Biochemist: The target is a helix-turn-helix transcriptional regulator from Enterobacteriaceae: MNNKKETCYIKAHIERHDITVHVWISASLTEAECSVLELLLKGYNITQISKSRFRSIKTVSFQKYKIYKKLGIHNDITFWVDISLSPYVRIKFSGKDSTFKKCILPCPNYISMQ

The starting antibody Fv, numbered sequentially along its heavy (HC) and light (LC) chains, is: VH: QVQLQESGPGLVKPSETLSLTCTVSGFSDSKENSHWVRQAPGKGLEWLGVIRDYEETKYNTPFTSRLTISVDTSKNQFSLKLSSVTAADTAVYYCARVEGPVIGHWGQGTLVTVSS VL: EIVLTQSPDFQSVTPKEKVTITCRASQSVSNDLHWYQQKPDQSPKLLIKHASTLLSGIPSRFSGSGSGTDFTLTINSLEAEDAATYYCQQDYNWPFTFGQGTKLEIK

Predicted structure:
Amino acid sequence: MNNKKETCYIKAHIERHDITVHVWISASLTEAECSVLELLLKGYNITQISKSRFRSIKTVSFQKYKIYKKLGIHNDITFWVDISLSPYVRIKFSGKDSTFKKCILPCPNYISMQ
Amino acid sequence: QVQLQESGPGLVKPSETLSLTCTVSGFSDSKENSHWVRQAPGKGLEWLGVIRDYEETKYNTPFTSRLTISVDTSKNQFSLKLSSVTAADTAVYYCARVEGPVIGHWGQGTLVTVSS
Amino acid sequence: EIVLTQSPDFQSVTPKEKVTITCRASQSVSNDLHWYQQKPDQSPKLLIKHASTLLSGIPSRFSGSGSGTDFTLTINSLEAEDAATYYCQQDYNWPFTFGQGTKLEIK
Repeated sequence: MNNKKETCYIKAHIERHDITVHVWISASLTEAECSVLELLLKGYNITQISKSRFRSIKTVSFQKYKIYKKLGIHNDITFWVDISLSPYVRIKFSGKDSTFKKCILPCPNYISMQ
Repeated sequence: QVQLQESGPGLVKPSETLSLTCTVSGFSDSKENSHWVRQAPGKGLEWLGVIRDYEETKYNTPFTSRLTISVDTSKNQFSLKLSSVTAADTAVYYCARVEGPVIGHWGQGTLVTVSS
Repeated sequence: EIVLTQSPDFQSVTPKEKVTITCRASQSVSNDLHWYQQKPDQSPKLLIKHASTLLSGIPSRFSGSGSGTDFTLTINSLEAEDAATYYCQQDYNWPFTFGQGTKLEIK
């Protein structure tokens, strides 16, 4: 079987959170698909990607569909959950650690409130 | 933190080619789109064109025959050439980069006067 | 090409008053309408993107509204430093275009 070689690496800065995301992808994305994925990670929609890349909305929509299929992303709503759990993607965030403190309350108390 | 600086001659003779360079620094390793915009003295802003990925361009309609935008990635620079200039091309020229999908980083602007 | 028409061209305003600037597009631009401030001898500065999203560091007295063809920039309590020319800009379709500008002065 082919060894796991990464076909692209993406470093994208997410402006509204002042955080950098690093993405290593082992699926066979084309160069164009990697570029589209970078813009998706930055929060661009299809119309914005179309303008940025000088490609039709139909072309960008098809490229997005292929990325989603290759990485196991089901839809826009589940994008971050699916890409974070994809077997073809390693993902790392770097930035302000204080913005990722998760538990405000002890976690066992939330379970008992079900 | 992207910084942009226009450079080039401030005076150009009629019928010659106006040539400007924009040097990008700071967080310049992004392949975001690069734009040129101009403003005639006392007038509004006029979008000239954009370049993507070192080669693909779009130009505003009046300029399609006279305007060339190009990139030199080894110097983190992109350039403007406007041929066959007249007094109507006297303006402050701005280079600009997108912040996200929207133009958000502007150079200081450089005045180019077309005069004999 | 999409023509953006601003109103008024010029307005002289007393400090602390509310200012309203409009931008009308010749055809729909959805929410792809952005507002810039330009002070004398300075580069334009992006204030509001996508009709209503205020950029970081811009005072909350600035706000934007509208979609489609009719857009409004509002300054709720004008300050002396707000004296500038304001431009709307669309990136909905090629070529990108700017409005003609609205100059604000302080009385």

Structural biologist: Every structure here is predicted, and every binding outcome is computed from those structures rather than measured.

Biochemist: HC E99, in CDR-H3, sits near the like charge of target E15. Is the HC E99S variant a stronger or weaker binder than its parent, the starting design?

Structural biologist: A weaker one, by prediction. Removing a repulsion looks helpful, but the variant has no reliable placement on the target, so contacts cannot explain the loss.

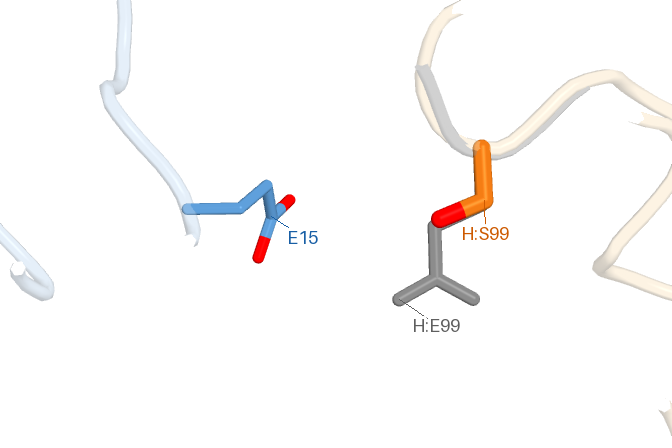
HC E99S on the parent's pose, with the old side chain gray, the new one orange and target E15 blue. In every panel, a dashed line is a polar contact in that particular model; the description keeps to bonds found in a majority of the models.

Biochemist: Nearby, HC P101 rests against target Y44 and Q48. Does binding survive HC E99G plus P101Y intact?

Structural biologist: No, predicted binding weakens, and no dependable complex emerges. Adding glycine while removing proline may loosen the loop, though neither swap can be blamed alone.

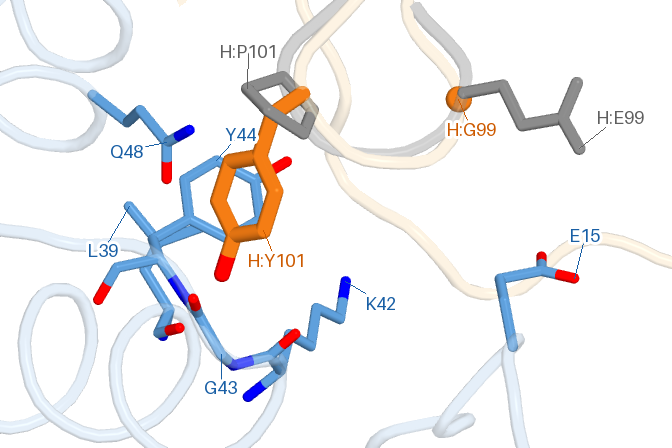
HC E99G and P101Y on the parent's pose, near target E15, Y44 and Q48.

Biochemist: HC N33 in CDR-H1 hydrogen-bonds to the backbone of target S52, and HC T57 in CDR-H2 grazes target F54. How do HC N33V and T57V together affect the favourability of binding?

Structural biologist: It goes down in the model, leaving the binding geometry uncertain. Valine's side chain cannot make that hydrogen bond, a plausible cost, but the two swaps are not separated.

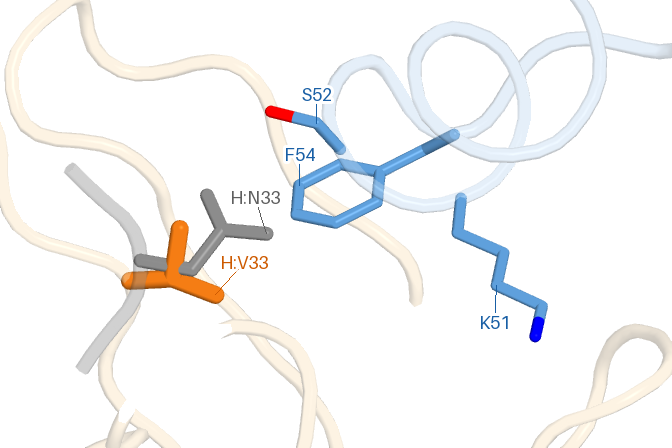
HC N33V with target K51, S52 and F54.

Biochemist: HC E55 in CDR-H2 has no lasting contact with the target. Is HC E55G tolerated without loss of affinity?

Structural biologist: Yes, and predicted affinity even improves, so this becomes the parent. Glycine makes no consistent contact either. Perhaps it lets the loop turn more comfortably.

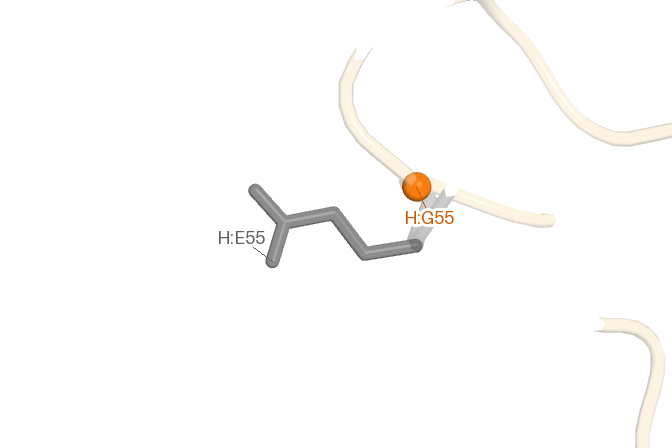
HC E55G, with no target residue close enough to show.

Biochemist: HC K58, also in CDR-H2, lies against target F54. What does HC K58Q do to affinity?

Structural biologist: It lowers predicted affinity sharply, with no convincing docked arrangement. Lysine's long hydrocarbon stem may cover the aromatic ring better than the shorter glutamine can.

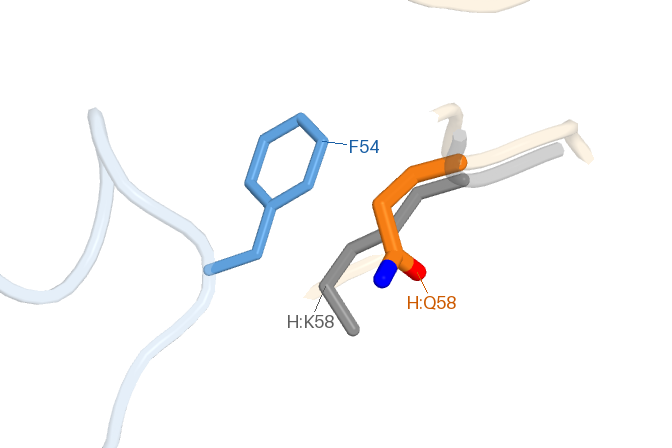
HC K58Q with target F54.

Biochemist: HC E56, in the same loop, touches target F54 and forms a salt bridge with target R55. HC E56R: good idea or bad idea for binding?

Structural biologist: Predicted binding drops steeply, and the model cannot place the variant with confidence. Reversing the charge probably turns attraction to target R55 into repulsion.

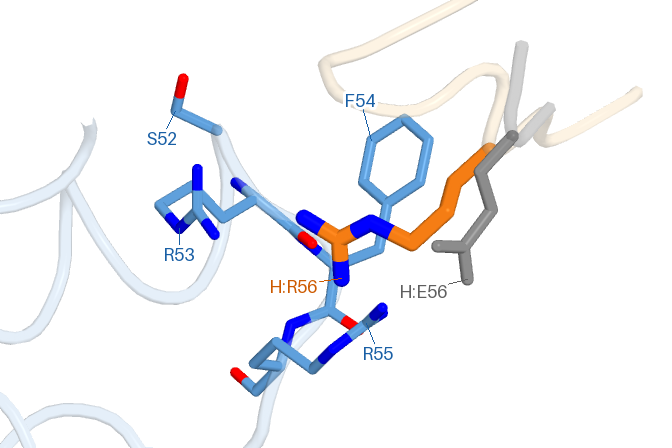
HC E56R on the parent's pose, near target R53, F54 and R55.

Biochemist: LC K49 is a framework residue without a persistent target contact. Is the LC K49N variant stronger or weaker than the parent?

Structural biologist: Much weaker, as modelled, with no clear binding mode. Direct contacts do not explain this; the lysine might support the neighbouring loops.

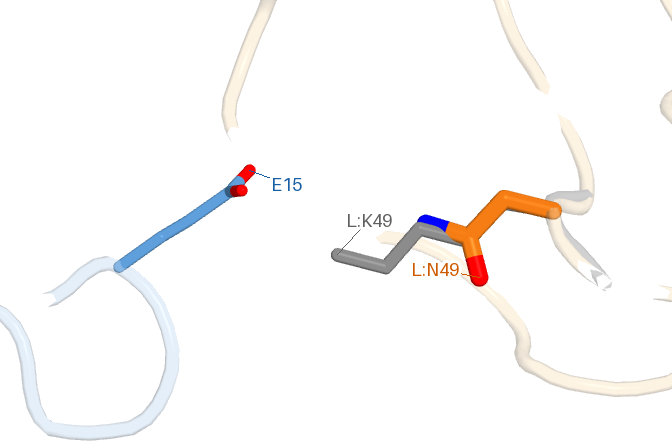
LC K49N on the parent's pose, with target E15.

Biochemist: In this parent, HC E99 presses against target E15 despite their shared charge. Does binding survive HC E99R intact?

Structural biologist: No, it is predicted to weaken greatly. A salt bridge seems possible on paper, but no trustworthy complex supports one. Arginine may be too long for the space.

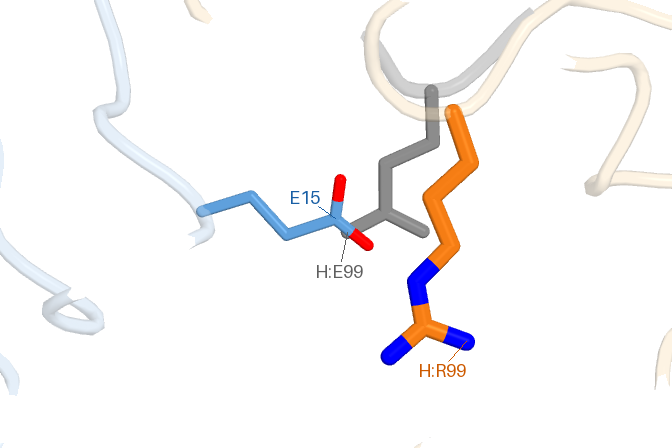
HC E99R on the parent's pose, beside target E15.

Biochemist: HC R52 in CDR-H2 leans on target R53 and F54 and hydrogen-bonds to the former's backbone, close to the positive charges of target R53 and R55. How does HC R52F affect the favourability of binding?

Structural biologist: Computed favourability goes far down, and the docking is unresolved. Phenylalanine removes the repulsion, but its rigid, nonpolar ring may fit this partly polar site poorly.

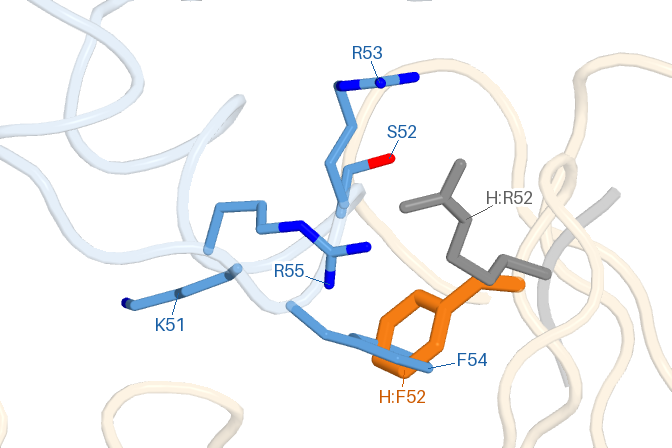
HC R52F on the parent's pose, near target R53, F54 and R55.

Biochemist: Back to HC P101, against target Y44 and Q48. Is HC P101W tolerated without loss of affinity?

Structural biologist: No, much of the predicted affinity is lost, along with any reliable placement. Proline's compact ring probably shapes the loop and fits where a large aromatic cannot.

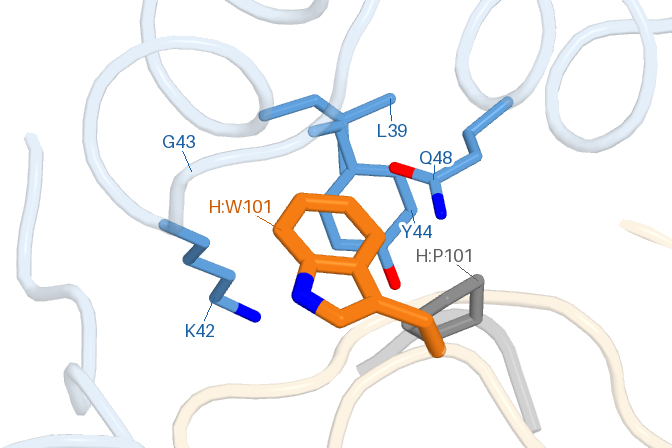
HC P101W on the parent's pose, near target K42, Y44 and Q48.

Biochemist: HC E56 pairs with target R55 and touches target F54. What does HC E56Y do to affinity?

Structural biologist: It lowers computed affinity severely, and no credible complex forms. Tyrosine and arginine both give up the negative charge, which suggests that the salt bridge matters.

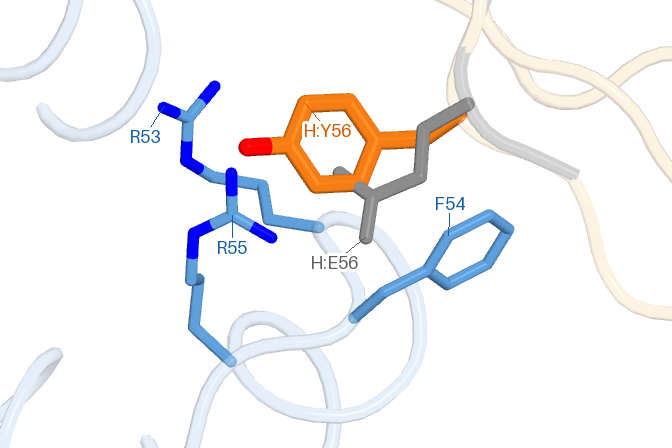
HC E56Y on the parent's pose, near target R53, F54 and R55.

Biochemist: LC W94 in CDR-L3 nestles against target K51 and F54. LC W94Y: good idea or bad idea?

Structural biologist: Predicted affinity rises, and this variant becomes the parent. Tyrosine keeps both contacts and adds a hydrogen bond to the backbone of target K51. The gain probably comes from combining an aromatic ring with a well-placed hydroxyl.

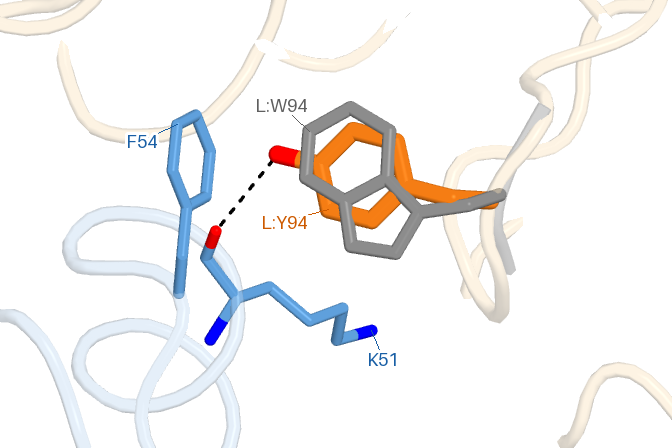
LC W94Y with target K51 and F54.

Biochemist: HC E99 still lies against target E15. On this parent, does HC E99S give a stronger or weaker binder?

Structural biologist: A far weaker one, by prediction, again without a settled binding geometry. Removing the like charge alone appears insufficient.

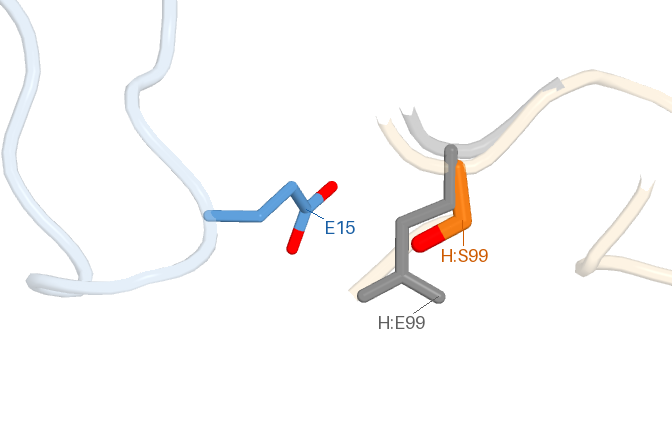
HC E99S on the parent's pose, beside target E15.

Biochemist: HC R52 still touches target R53 and F54 and makes its backbone hydrogen bond. Does binding survive HC R52N intact?

Structural biologist: Yes, predicted binding is about the same, so the parent stays. Asparagine keeps only the contact with target F54. Relief from charge repulsion may offset the lost interactions.

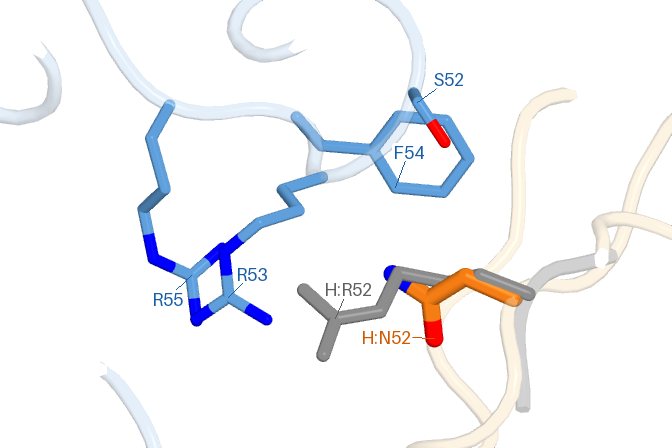
HC R52N with target R53, F54 and R55.

Biochemist: LC Y92 in CDR-L3 hydrogen-bonds through its backbone to target K51. How does combining LC Y92L with HC R52N affect the favourability of binding?

Structural biologist: It goes down in the model. Yet LC L92 keeps that bond, HC N52 touches target F54 and bonds to the backbone of target R53, and HC S30 and N33 gain hydrogen bonds to target K42 and S52, respectively. Since HC R52N alone is neutral, suspicion falls on LC Y92L, though these contacts do not explain the loss.

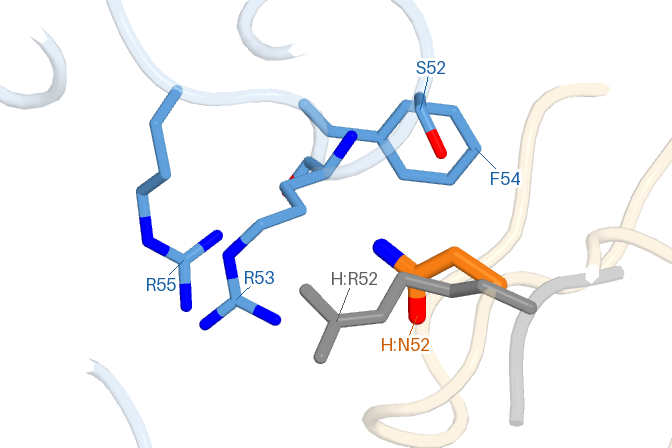
HC R52N with target S52, R53, F54 and R55.

Biochemist: HC Y54 in CDR-H2 hydrogen-bonds to target E31, while HC R52 meets target R53 and F54. Is HC R52Y plus Y54E tolerated without loss of affinity?

Structural biologist: No, expected affinity falls a long way, with no secure placement. An aromatic at HC 52 may again fit badly, and glutamate could repel target E31. Either or both could be responsible.

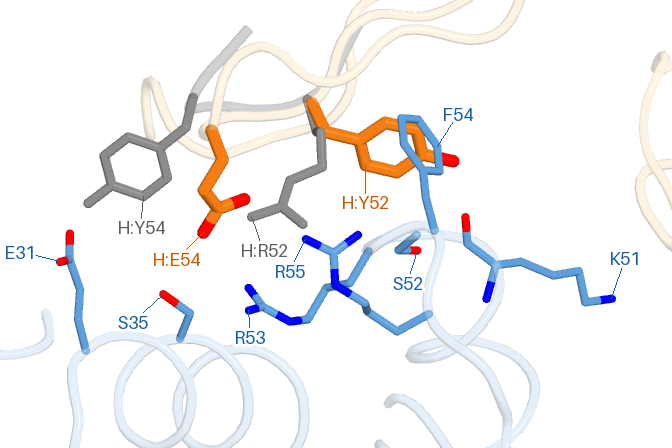
HC R52Y and Y54E on the parent's pose, near target E31, R53 and F54.

Biochemist: The backbone of HC G100 in CDR-H3 hydrogen-bonds to target Y44. What does HC G100W do to affinity?

Structural biologist: Nothing meaningful; predicted affinity holds steady and the parent stays. Tryptophan lies against target R16, K42, G43 and Y44 and bonds to the backbone of target K42. However, HC E32 loses its packing against target K42, as does HC E99 against target E15, so gains and losses may cancel.

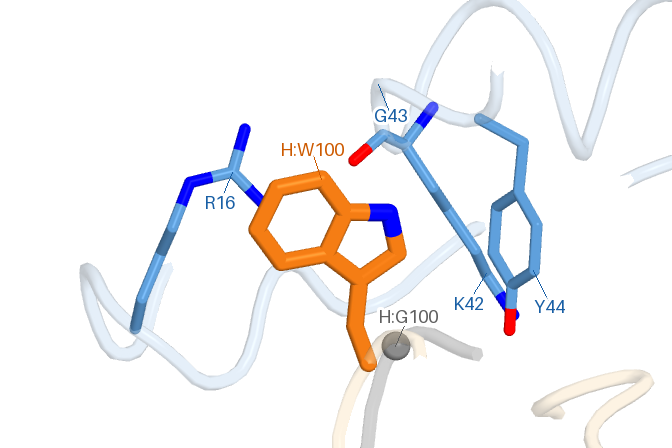
HC G100W with target R16, K42, G43 and Y44.

Biochemist: HC Y54 bonds to target E31, and HC E99 abuts target E15. HC Y54K with E99S: good idea or bad idea?

Structural biologist: Predicted affinity rises, and both swaps are kept. HC K54 forms a salt bridge with target E31 and HC S99 hydrogen-bonds to target E15, although HC R52 loses its bond to the backbone of target R53. Both new residues seem to suit their acidic partners. Because HC E99S alone fares worse, the lysine may provide an anchor that lets serine work, but HC Y54K is never tried alone.

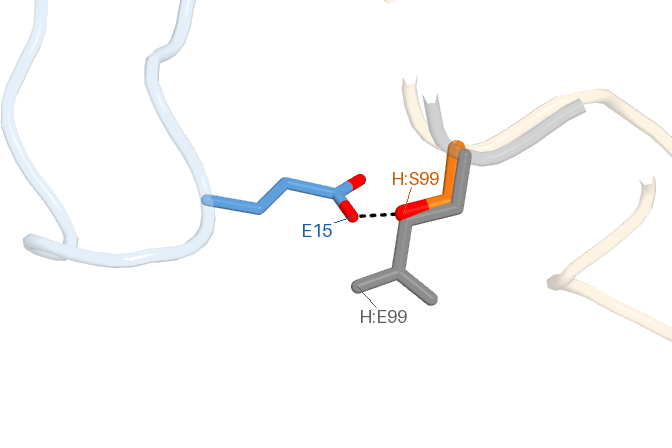
HC E99S with target E15.

Biochemist: Which design comes out best overall?

Structural biologist: The one carrying HC Y54K, E55G and E99S with LC W94Y. It is predicted to bind far better than the start, with moderate confidence in the interface. Its sequence is: VH: QVQLQESGPGLVKPSETLSLTCTVSGFSDSKENSHWVRQAPGKGLEWLGVIRDKGETKYNTPFTSRLTISVDTSKNQFSLKLSSVTAADTAVYYCARVSGPVIGHWGQGTLVTVSS VL: EIVLTQSPDFQSVTPKEKVTITCRASQSVSNDLHWYQQKPDQSPKLLIKHASTLLSGIPSRFSGSGSGTDFTLTINSLEAEDAATYYCQQDYNYPFTFGQGTKLEIK

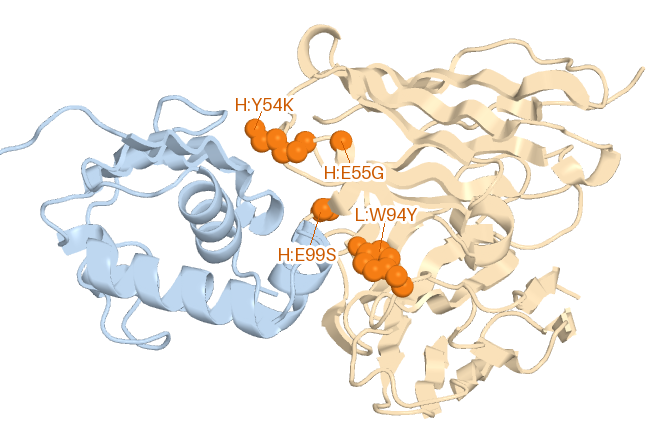
The whole final complex, with the target pale blue, the binder pale orange and side chains that differ from the start as orange spheres.

Biochemist: So what does this target want from a binder?

Structural biologist: The predictions favour surrounding target F54 with HC V50, R52, E56 and K58 and LC Y94, whose side chain also bonds to the target backbone. Around that centre they favour complementary charges: HC E56 with target R55, HC K54 with target E31, HC K31 with target E38, HC D29 and E32 with target K42, and LC D32 with target K51.

They also favour a compact proline at HC 101, glycine at HC 55, and keeping LC K49 and probably LC Y92. Serine at HC 99 is favoured only alongside HC K54. HC 52 accepts arginine or asparagine, and HC 100 accepts tryptophan without benefit. The predictions argue against aromatics at HC 52 or 101, arginine at HC 99, glutamine at HC 58, and giving up the negative charge at HC 56.